# Designing a minibinder for a DUF4279 domain-containing protein

The target is a DUF4279 domain-containing protein from Bacillales.

Target sequence: MKKTQVMVYFSLFGDDFPIDEVTKSLGITPTLTYKKGDIIPRHNSLNSLQPHYRKETAWDLSSGYQESYDVTEQMDQVFVPLKNQAAVINQLKENYHLQCKFFIVIKMENGHSPGLYLDNEQVDFASKVKAGFDIDLYANPYNDSFDD

Starting binder: SEELELLKATESVVNGIRIYRRYFVIIVDGLTVLIRVITRIKPSGRFRLTISIYFGFLTEEEFLALRDSDDLDRYLEQLPDDDDADFLDEDDDN

Predicted complex (target, then binder):
């Protein structure tokens, strides 16, 4: 039986910038990078064959998808390495005209939603670096879960 | 303000997907918090809920000036939107 999965990632993104300088400045190896104009990989087969393209260059640090009922577990994997880097992040943002954002992606199964709480340290960091939080929740209708 | 205030609400249909957009503000200890809630519902009943939270992107003065002007709607619409491609592609089996 498939279980609820959670991924958290932090993205530094912009139009065009030297991705390797972000890695060097932060001392953190990203989990995913891409450049504006790169083709977005497809994850299922549809009749549509039109490619989708990355609209921005990005440096991402991600937990990857994990079975979880508490977002804190995935958030800590991303936030702990970054929490003391606000000054470096702001210098990179100024030098390269970047934006940054936390993404919390939840693939809900069997109606089980995870716990989600943003503590004061996370909020203060996000405010200092002007990072938004995007919380994406995906859910299926109940009728599919009981047909098999 | 210590209470969540609804600023704008819209409803539309794009490519068969029903889209509800709600925009909220709350001011907590002088910090302006903007919240955007987007619900996308496929005919199959699959849905995607996106909550975007922006802590302190505007000062209280800047927010109040926008609220009192025709510029509030423009500001809210300029907040980054996400790409629907994966959501459209993932629901092919239903």
């Amino acid at each position: 039986m498939k279980k609820t999965q959670v991924m958290v990632y932090f993205s530094l993104f912009g139009d065009d910038f030297p991705i390797d300088e972000v890695t060097k400045s932060l001392g953190i190896t990203p989990t995913l990078t891409y450049k504006k104009g790169d083709i977005i990989p497809r994850h299922n087969s549809l009749n549509s064959l039109q490619p989708h393209y990355r609209k921005e260059t990005a440096w991402d640090l991600s937990s990857g998808y994990q079975e979880s009922y508490d977002v804190t577990e995935q958030m800590d994997q991303v936030f702990v390495p970054l929490k003391n880097q606000a000054a470096v992040i702001n210098q990179l943002k100024e030098n390269y005209h970047l934006q940054c954002k936390f993404f919390i992606v939840i693939k809900m199964e069997n109606g089980h939603s995870p716990g989600l709480y943003l503590d004061n340290e996370q909020v203060d960091f996000a405010s200092k670096v002007k990072a938004g939080f995007d919380i994406d929740l995906y859910a299926n209708p109940y009728n599919d879960s009981f047909d098999d | 303000s210590e209470e969540l205030e609804l600023l704008k609400a819209t409803e539309s249909v794009v490519n068969g997907i029903r889209i509800y957009r709600r925009y909220f503000v709350i001011i907590v200890d002088g910090l302006t918090v903007l919240i955007r809630v987007i619900t996308r519902i496929k005919p199959s009943g699959r849905f995607r809920l996106t909550i975007s939270i922006y802590f302190g992107f505007l000062t209280e003065e800047e927010f109040l000036a926008l609220r009192d002007s025709d510029d509030l709607d423009r500001y809210l619409e300029q907040l980054p939107d996400d790409d629907d491609a994966d959501f459209l592609d993932e629901d092919d089996d239903n």

All structures and outcomes here are computed predictions of the interface, not measurements.

## Round 1: R46->K + T50->L + I53->N + G56->W

The starting binder is the first template, the best design so far. Its R46 and T50 hydrogen-bond to target N140 and D136, I53 pairs backbones with target F133, and the G56 backbone bonds to target K130. Would these mutations be worth keeping?

No, predicted binding declines sharply. The binder shifts, the N140, D136 and K130 bonds vanish, and its F55 leaves target L118 and V123. N53 still pairs with F133, but a polar side chain may suit this hydrophobic area poorly.

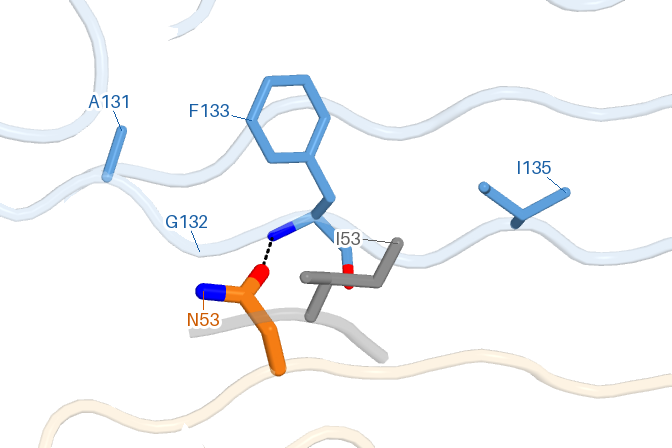
I53->N near target G132, F133 and I135, with the old side chain gray, the new one orange and target residues blue. In every panel, a dashed line is a polar contact in that particular model; the description keeps to bonds found in a majority of the models.

## Round 2: T10->S + I17->V + I53->L

Binder T10 and I17 make no lasting target contact, while I53 pairs with target F133. Where does this variant land relative to the template?

Above it in predicted binding, so it becomes the template. L53 keeps the pairing, and binder P80 and D89 gain hydrogen bonds to target K101 and H52. The gains are indirect, so no single mutation can be credited.

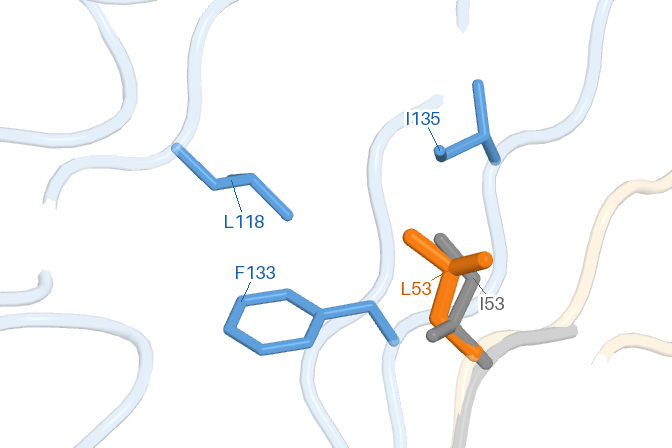
I53->L beside target L118, F133 and I135.

## Round 3: I51->M + F55->W + E90->D

Binder I51 pairs backbones with target I135, F55 nestles against target L118, V123 and F133, and E90 has no stable partner. True or false: these mutations change predicted binding very little.

False; it deteriorates greatly. M51 adds contact with I135, but W55 trades its hydrophobic contacts for a bond to the target's A131 backbone, and the binder moves. Tryptophan is probably too large for this site.

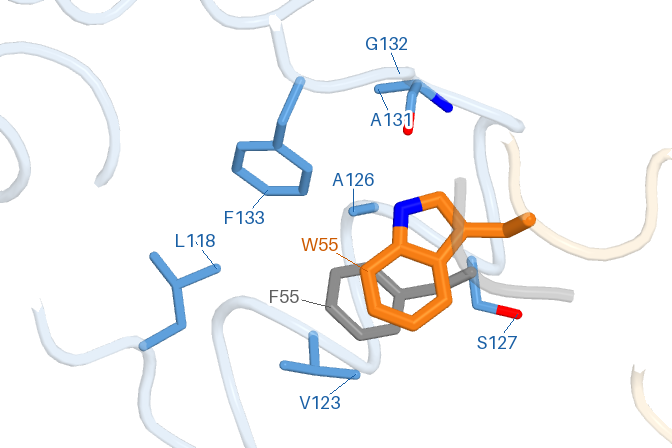
F55->W among target L118, V123, A131 and F133.

## Round 4: Y23->W + T39->L + F47->Y + A85->E

Binder Y23 and T39 do not engage the target. F47 pairs with and rests against target A139, and A85 grazes target H52. Does this set help or hurt?

It helps predicted binding and becomes the template. Y47 preserves the A139 contacts, E85 hydrogen-bonds to H52, and binder Y54 settles against target K101. Any of these mutations could contribute, including those that may act through the binder's fold.

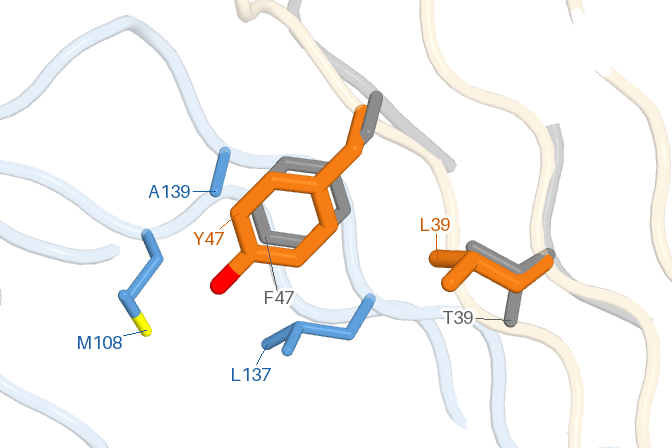
F47->Y and T39->L with target M108, L137 and A139.

## Round 5: R36->K + F55->S + F57->I

Binder R36 sits near the like-charged target K101, F55 covers the hydrophobic patch, and F57 lies along target K130, A131 and G132. Is this set beneficial, detrimental or neutral?

Strongly detrimental in the prediction. None of the new residues holds a target contact, and binder Y54 loses K101 and G132. Removing both aromatic rings likely unfastens this end of the interface.

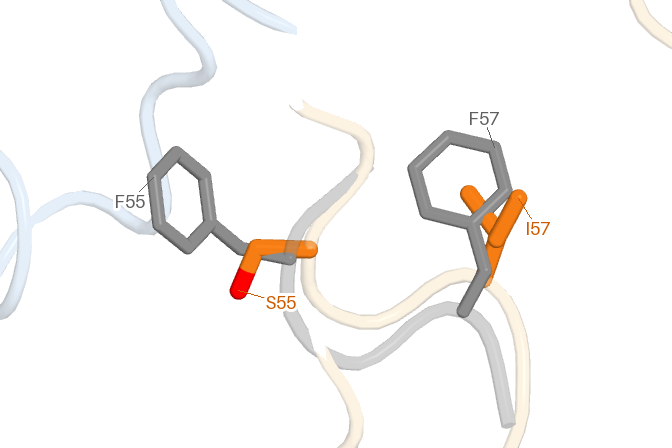
F55->S and F57->I, with the old binder overlaid on the new pose and no target residue near enough to draw.

## Round 6: D82->P

Binder D82, in a loop, lies close to target D134 and D136, which share its negative charge. Would proline be worth adopting?

Yes, predicted binding improves, and the mutation joins the template. P82 only brushes D134, while binder E85 gains a salt bridge to target K55 and the F55 backbone bonds to target S127. Relief of charge repulsion is the likely reason, though proline may also stiffen the loop.

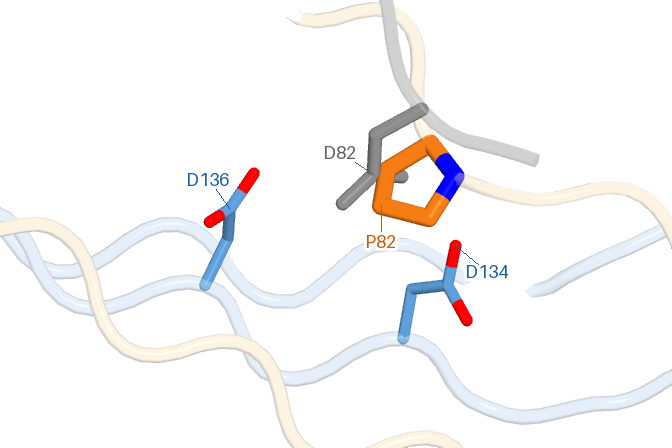
D82->P beside target D134 and D136.

## Round 7: S52->R + F57->W + D89->Q

Binder S52 hydrogen-bonds to target D134, F57 rests on target K130 and A131, and D89 bonds to target H52. Where does this variant land?

Far below the template in predicted binding. W57 and Q89 keep similar contacts. R52 forms a salt bridge with D134 but also approaches the positive target K101, and binder E85 loses its salt bridge. Position 52 may be a poor place for a long, charged side chain.

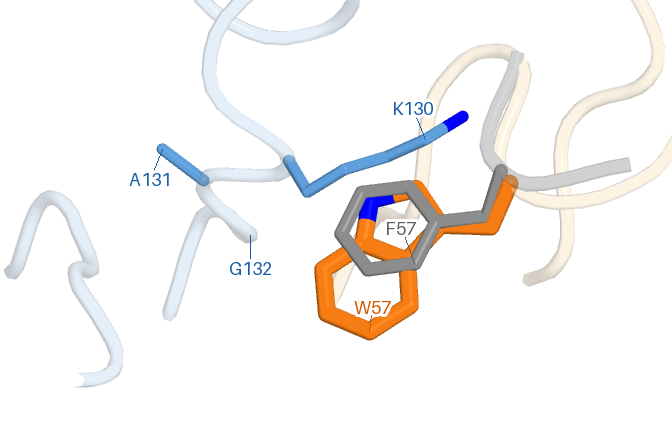
F57->W beside target K130, A131 and G132.

## Round 8: I51->T

Binder I51 pairs its backbone with target I135. True or false: threonine changes predicted binding very little.

True, and the template stays. T51 retains the pairing, probably because it uses main-chain atoms and threonine, also beta-branched, suits a strand.

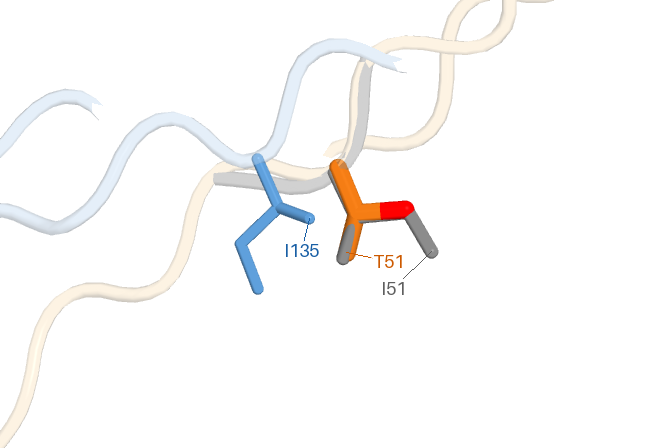
I51->T beside target I135.

## Round 9: S52->W + L53->I + Q78->R

Binder S52 bonds to target D134, L53 pairs with target F133, and Q78 has no lasting target contact. Do these mutations help or hurt?

They hurt predicted binding badly. W52 still bonds to D134 and I53 still pairs, but binder E85 loses target H52 and K55. Bulk at 52 may disturb nearby parts of the binder, although the other mutations could share the blame.

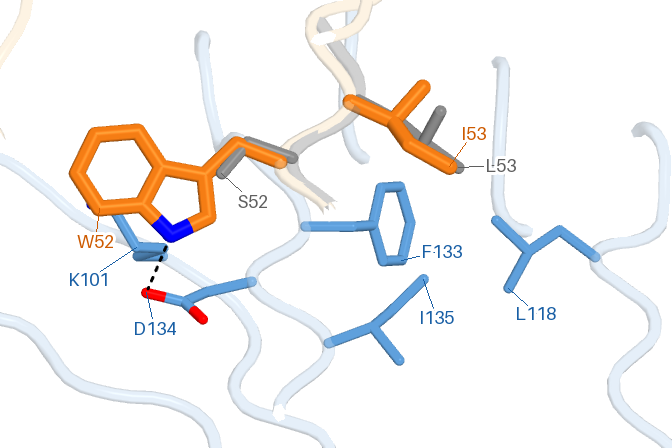
L53->I and S52->W near target K101, F133 and D134.

## Round 10: L31->V + L49->Y + F57->R

Binder L31 grazes target V123, L49 pairs backbones with target L137, and F57 lies against target K130 and A131. Which fits: beneficial, detrimental or neutral?

Detrimental, with a large predicted loss. Y49 keeps the pairing, but R57 scarcely reaches K130, and binder F55 and G56 lose their backbone bonds to the target. Arginine beside a lysine is plausibly a poor substitute for an uncharged ring.

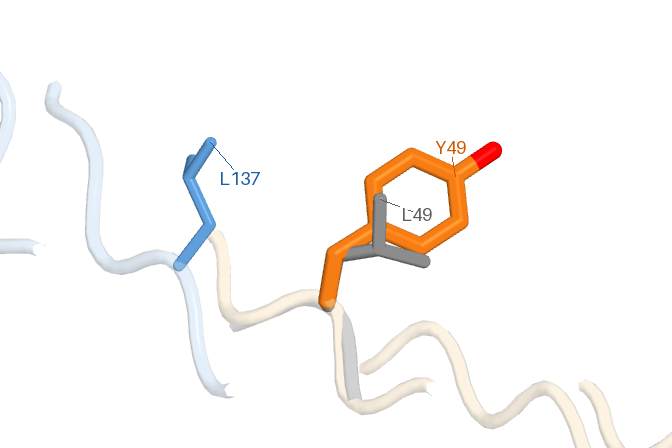
L49->Y beside target L137.

## Round 11: L53->H + G56->I + D86->E

Binder L53 pairs with target F133, G56 bonds to target K130, and D86 forms a salt bridge with target R42. Are these mutations worth keeping?

No, predicted binding falls steeply. H53 still pairs, but the K130 bond and R42 bridge disappear, and binder F55 loses target L118. As tryptophan does in round 1, isoleucine may prevent a loop shape that glycine allows.

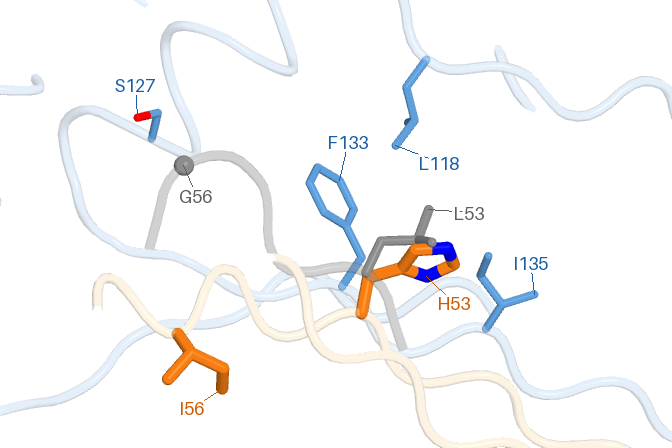
L53->H and G56->I near target L118, S127 and F133.

## Round 12: G45->P + R46->A + D89->F

Binder G45 and R46 skim the target around P141, and D89 hydrogen-bonds to target H52. Where does this variant land?

On par in predicted binding, so the template stays. P45 and A46 lean on target P141 and N140, while F89 lets go of H52. Either these peripheral contacts matter little or the changes offset each other.

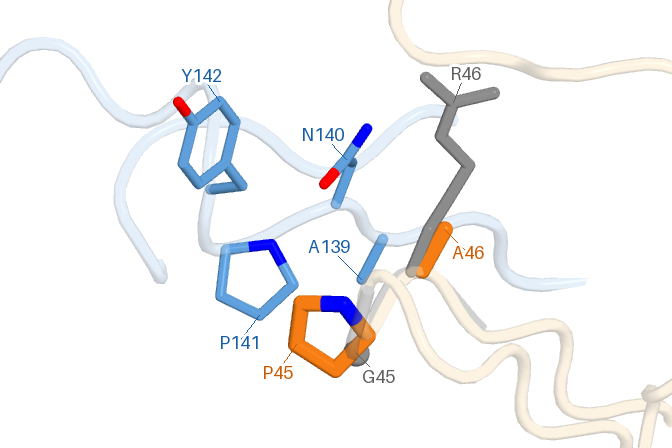
R46->A and G45->P near target A139, N140 and P141.

## Round 13: Y47->F

Binder Y47 lies against target L137 and A139 and pairs backbones with A139. True or false: removing its hydroxyl changes predicted binding very little.

True, and Y47 remains. F47 keeps the A139 contacts. The hydroxyl seems dispensable, which suggests that round 4's gain comes from its other mutations.

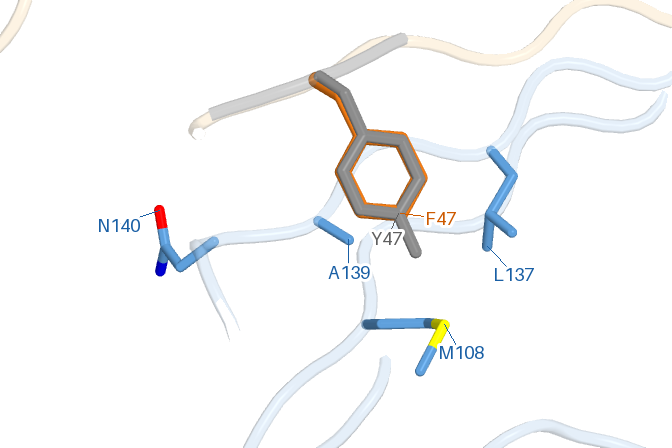
Y47->F beside target M108, L137 and A139.

## Round 14: Y47->V + L49->V + T50->R + P82->Y

Binder Y47 and L49 pair with target A139 and L137, T50 bonds to target D136, and P82 brushes target D134. Does this combination help or hurt?

It hurts predicted binding. Both valines keep their pairing, but the ring contacts at 47 vanish. The binder shifts, R50 bridges to D134 near the positive target K101, and Y82 reaches target F13, Y34, E56 and F103. These new contacts apparently cannot repay the disruption.

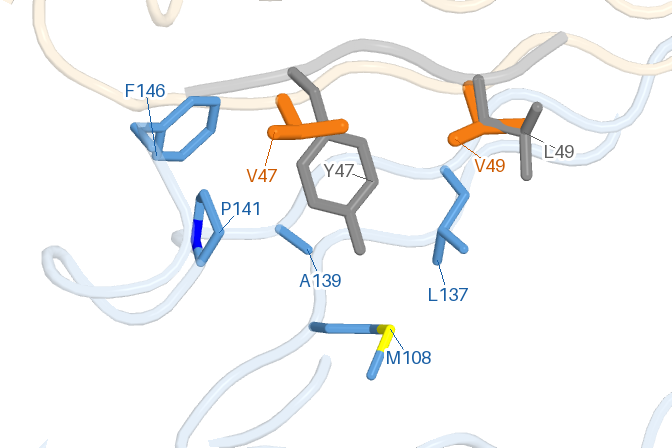
Y47->V and L49->V near target M108, L137 and A139.

## Round 15: E85->R

Binder E85 touches target H52 and forms a salt bridge with target K55. Is reversing its charge beneficial, detrimental or neutral?

Neutral in the prediction, so E85 stays. R85 holds no target contact, but the binder shifts, bringing its Q78 and P80 to target Q99 and its Y54 to target K101. The salt bridge seems replaceable.

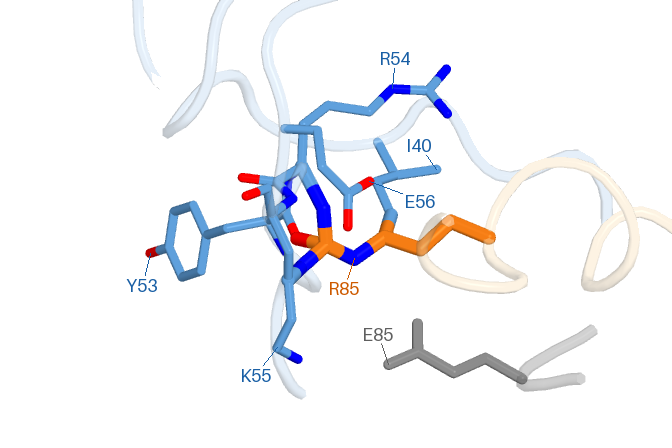
E85->R near target Y53, R54 and K55, with the old binder overlaid on the new pose.

## Round 16: L53->F + F55->Y + F57->H

Binder L53 pairs with target F133, F55 contacts target L118, V123 and F133, and F57 meets target K130 and A131. Would these mutations be worth adopting?

No, predicted binding drops heavily. F53 now touches L118 and F133, Y55 loses both, and H57 loses A131. The larger residue at 53 may crowd out its neighbor, and the more polar rings may fit less well.

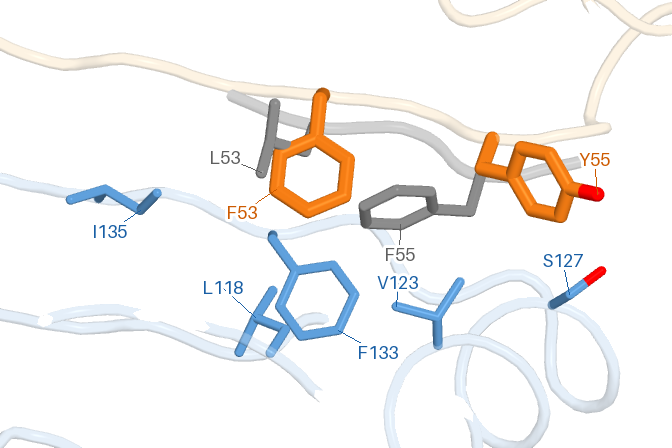
L53->F and F55->Y among target L118, V123, S127 and F133.

## Round 17: Y47->N + S52->T + L53->A

Binder Y47 rests on target L137 and A139, S52 bonds to target D134, and L53 pairs with target F133. Where does this variant land?

Far below the template in predicted binding. The backbone pairings and D134 bond survive, but N47 loses the ring's contacts. Pairing alone is probably insufficient without hydrophobic bulk at 47, 53 or both.

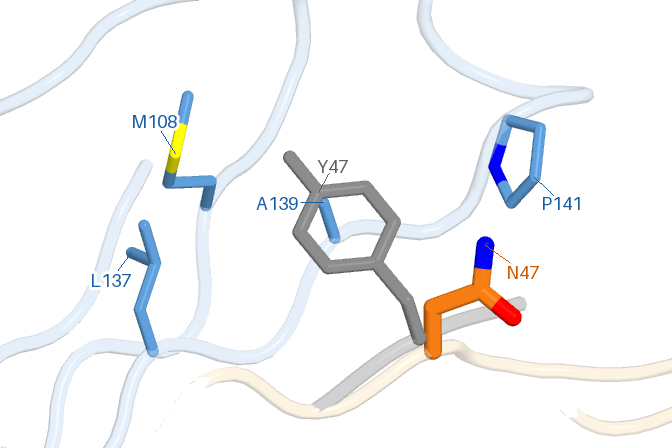
Y47->N near target M108, L137, A139 and P141.

## The final design

The best design is the round 6 template, with a confidently modelled interface and far better predicted binding than the start. It carries T10->S + I17->V + Y23->W + T39->L + F47->Y + I53->L + D82->P + A85->E.

Final binder: SEELELLKASESVVNGVRIYRRWFVIIVDGLTVLIRVILRIKPSGRYRLTISLYFGFLTEEEFLALRDSDDLDRYLEQLPDPDDEDFLDEDDDN

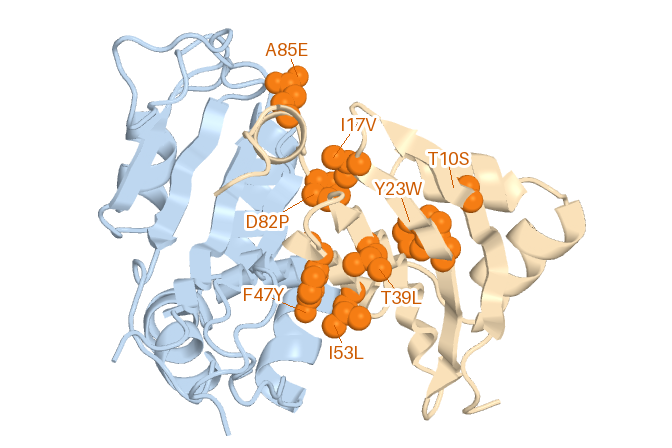
The final complex, with the target pale blue, the binder pale orange and side chains that differ from the start as orange spheres.

## What this target wants

The predictions favor a binder strand whose positions 47, 49, 51 and 53 pair with target A139, L137, I135 and F133. Either tyrosine or phenylalanine serves at 47, isoleucine or threonine at 51, and leucine appears best at 53. Between them, R48, T50 and a small S52 offer polar partners to target D136 and D134.

At the strand's end, the predictions favor F55 against target L118, V123 and F133, followed by G56 and F57. Every variant altering these three fares far worse, although each also carries other mutations. Binder positions 45, 46, 85 and 89 look more tolerant.

The predictions argue against negative charge at binder position 82, near the target's aspartates. Less certainly, they also disfavor bulk at 52 or 56, polar residues at 53 and loss of the ring at 47.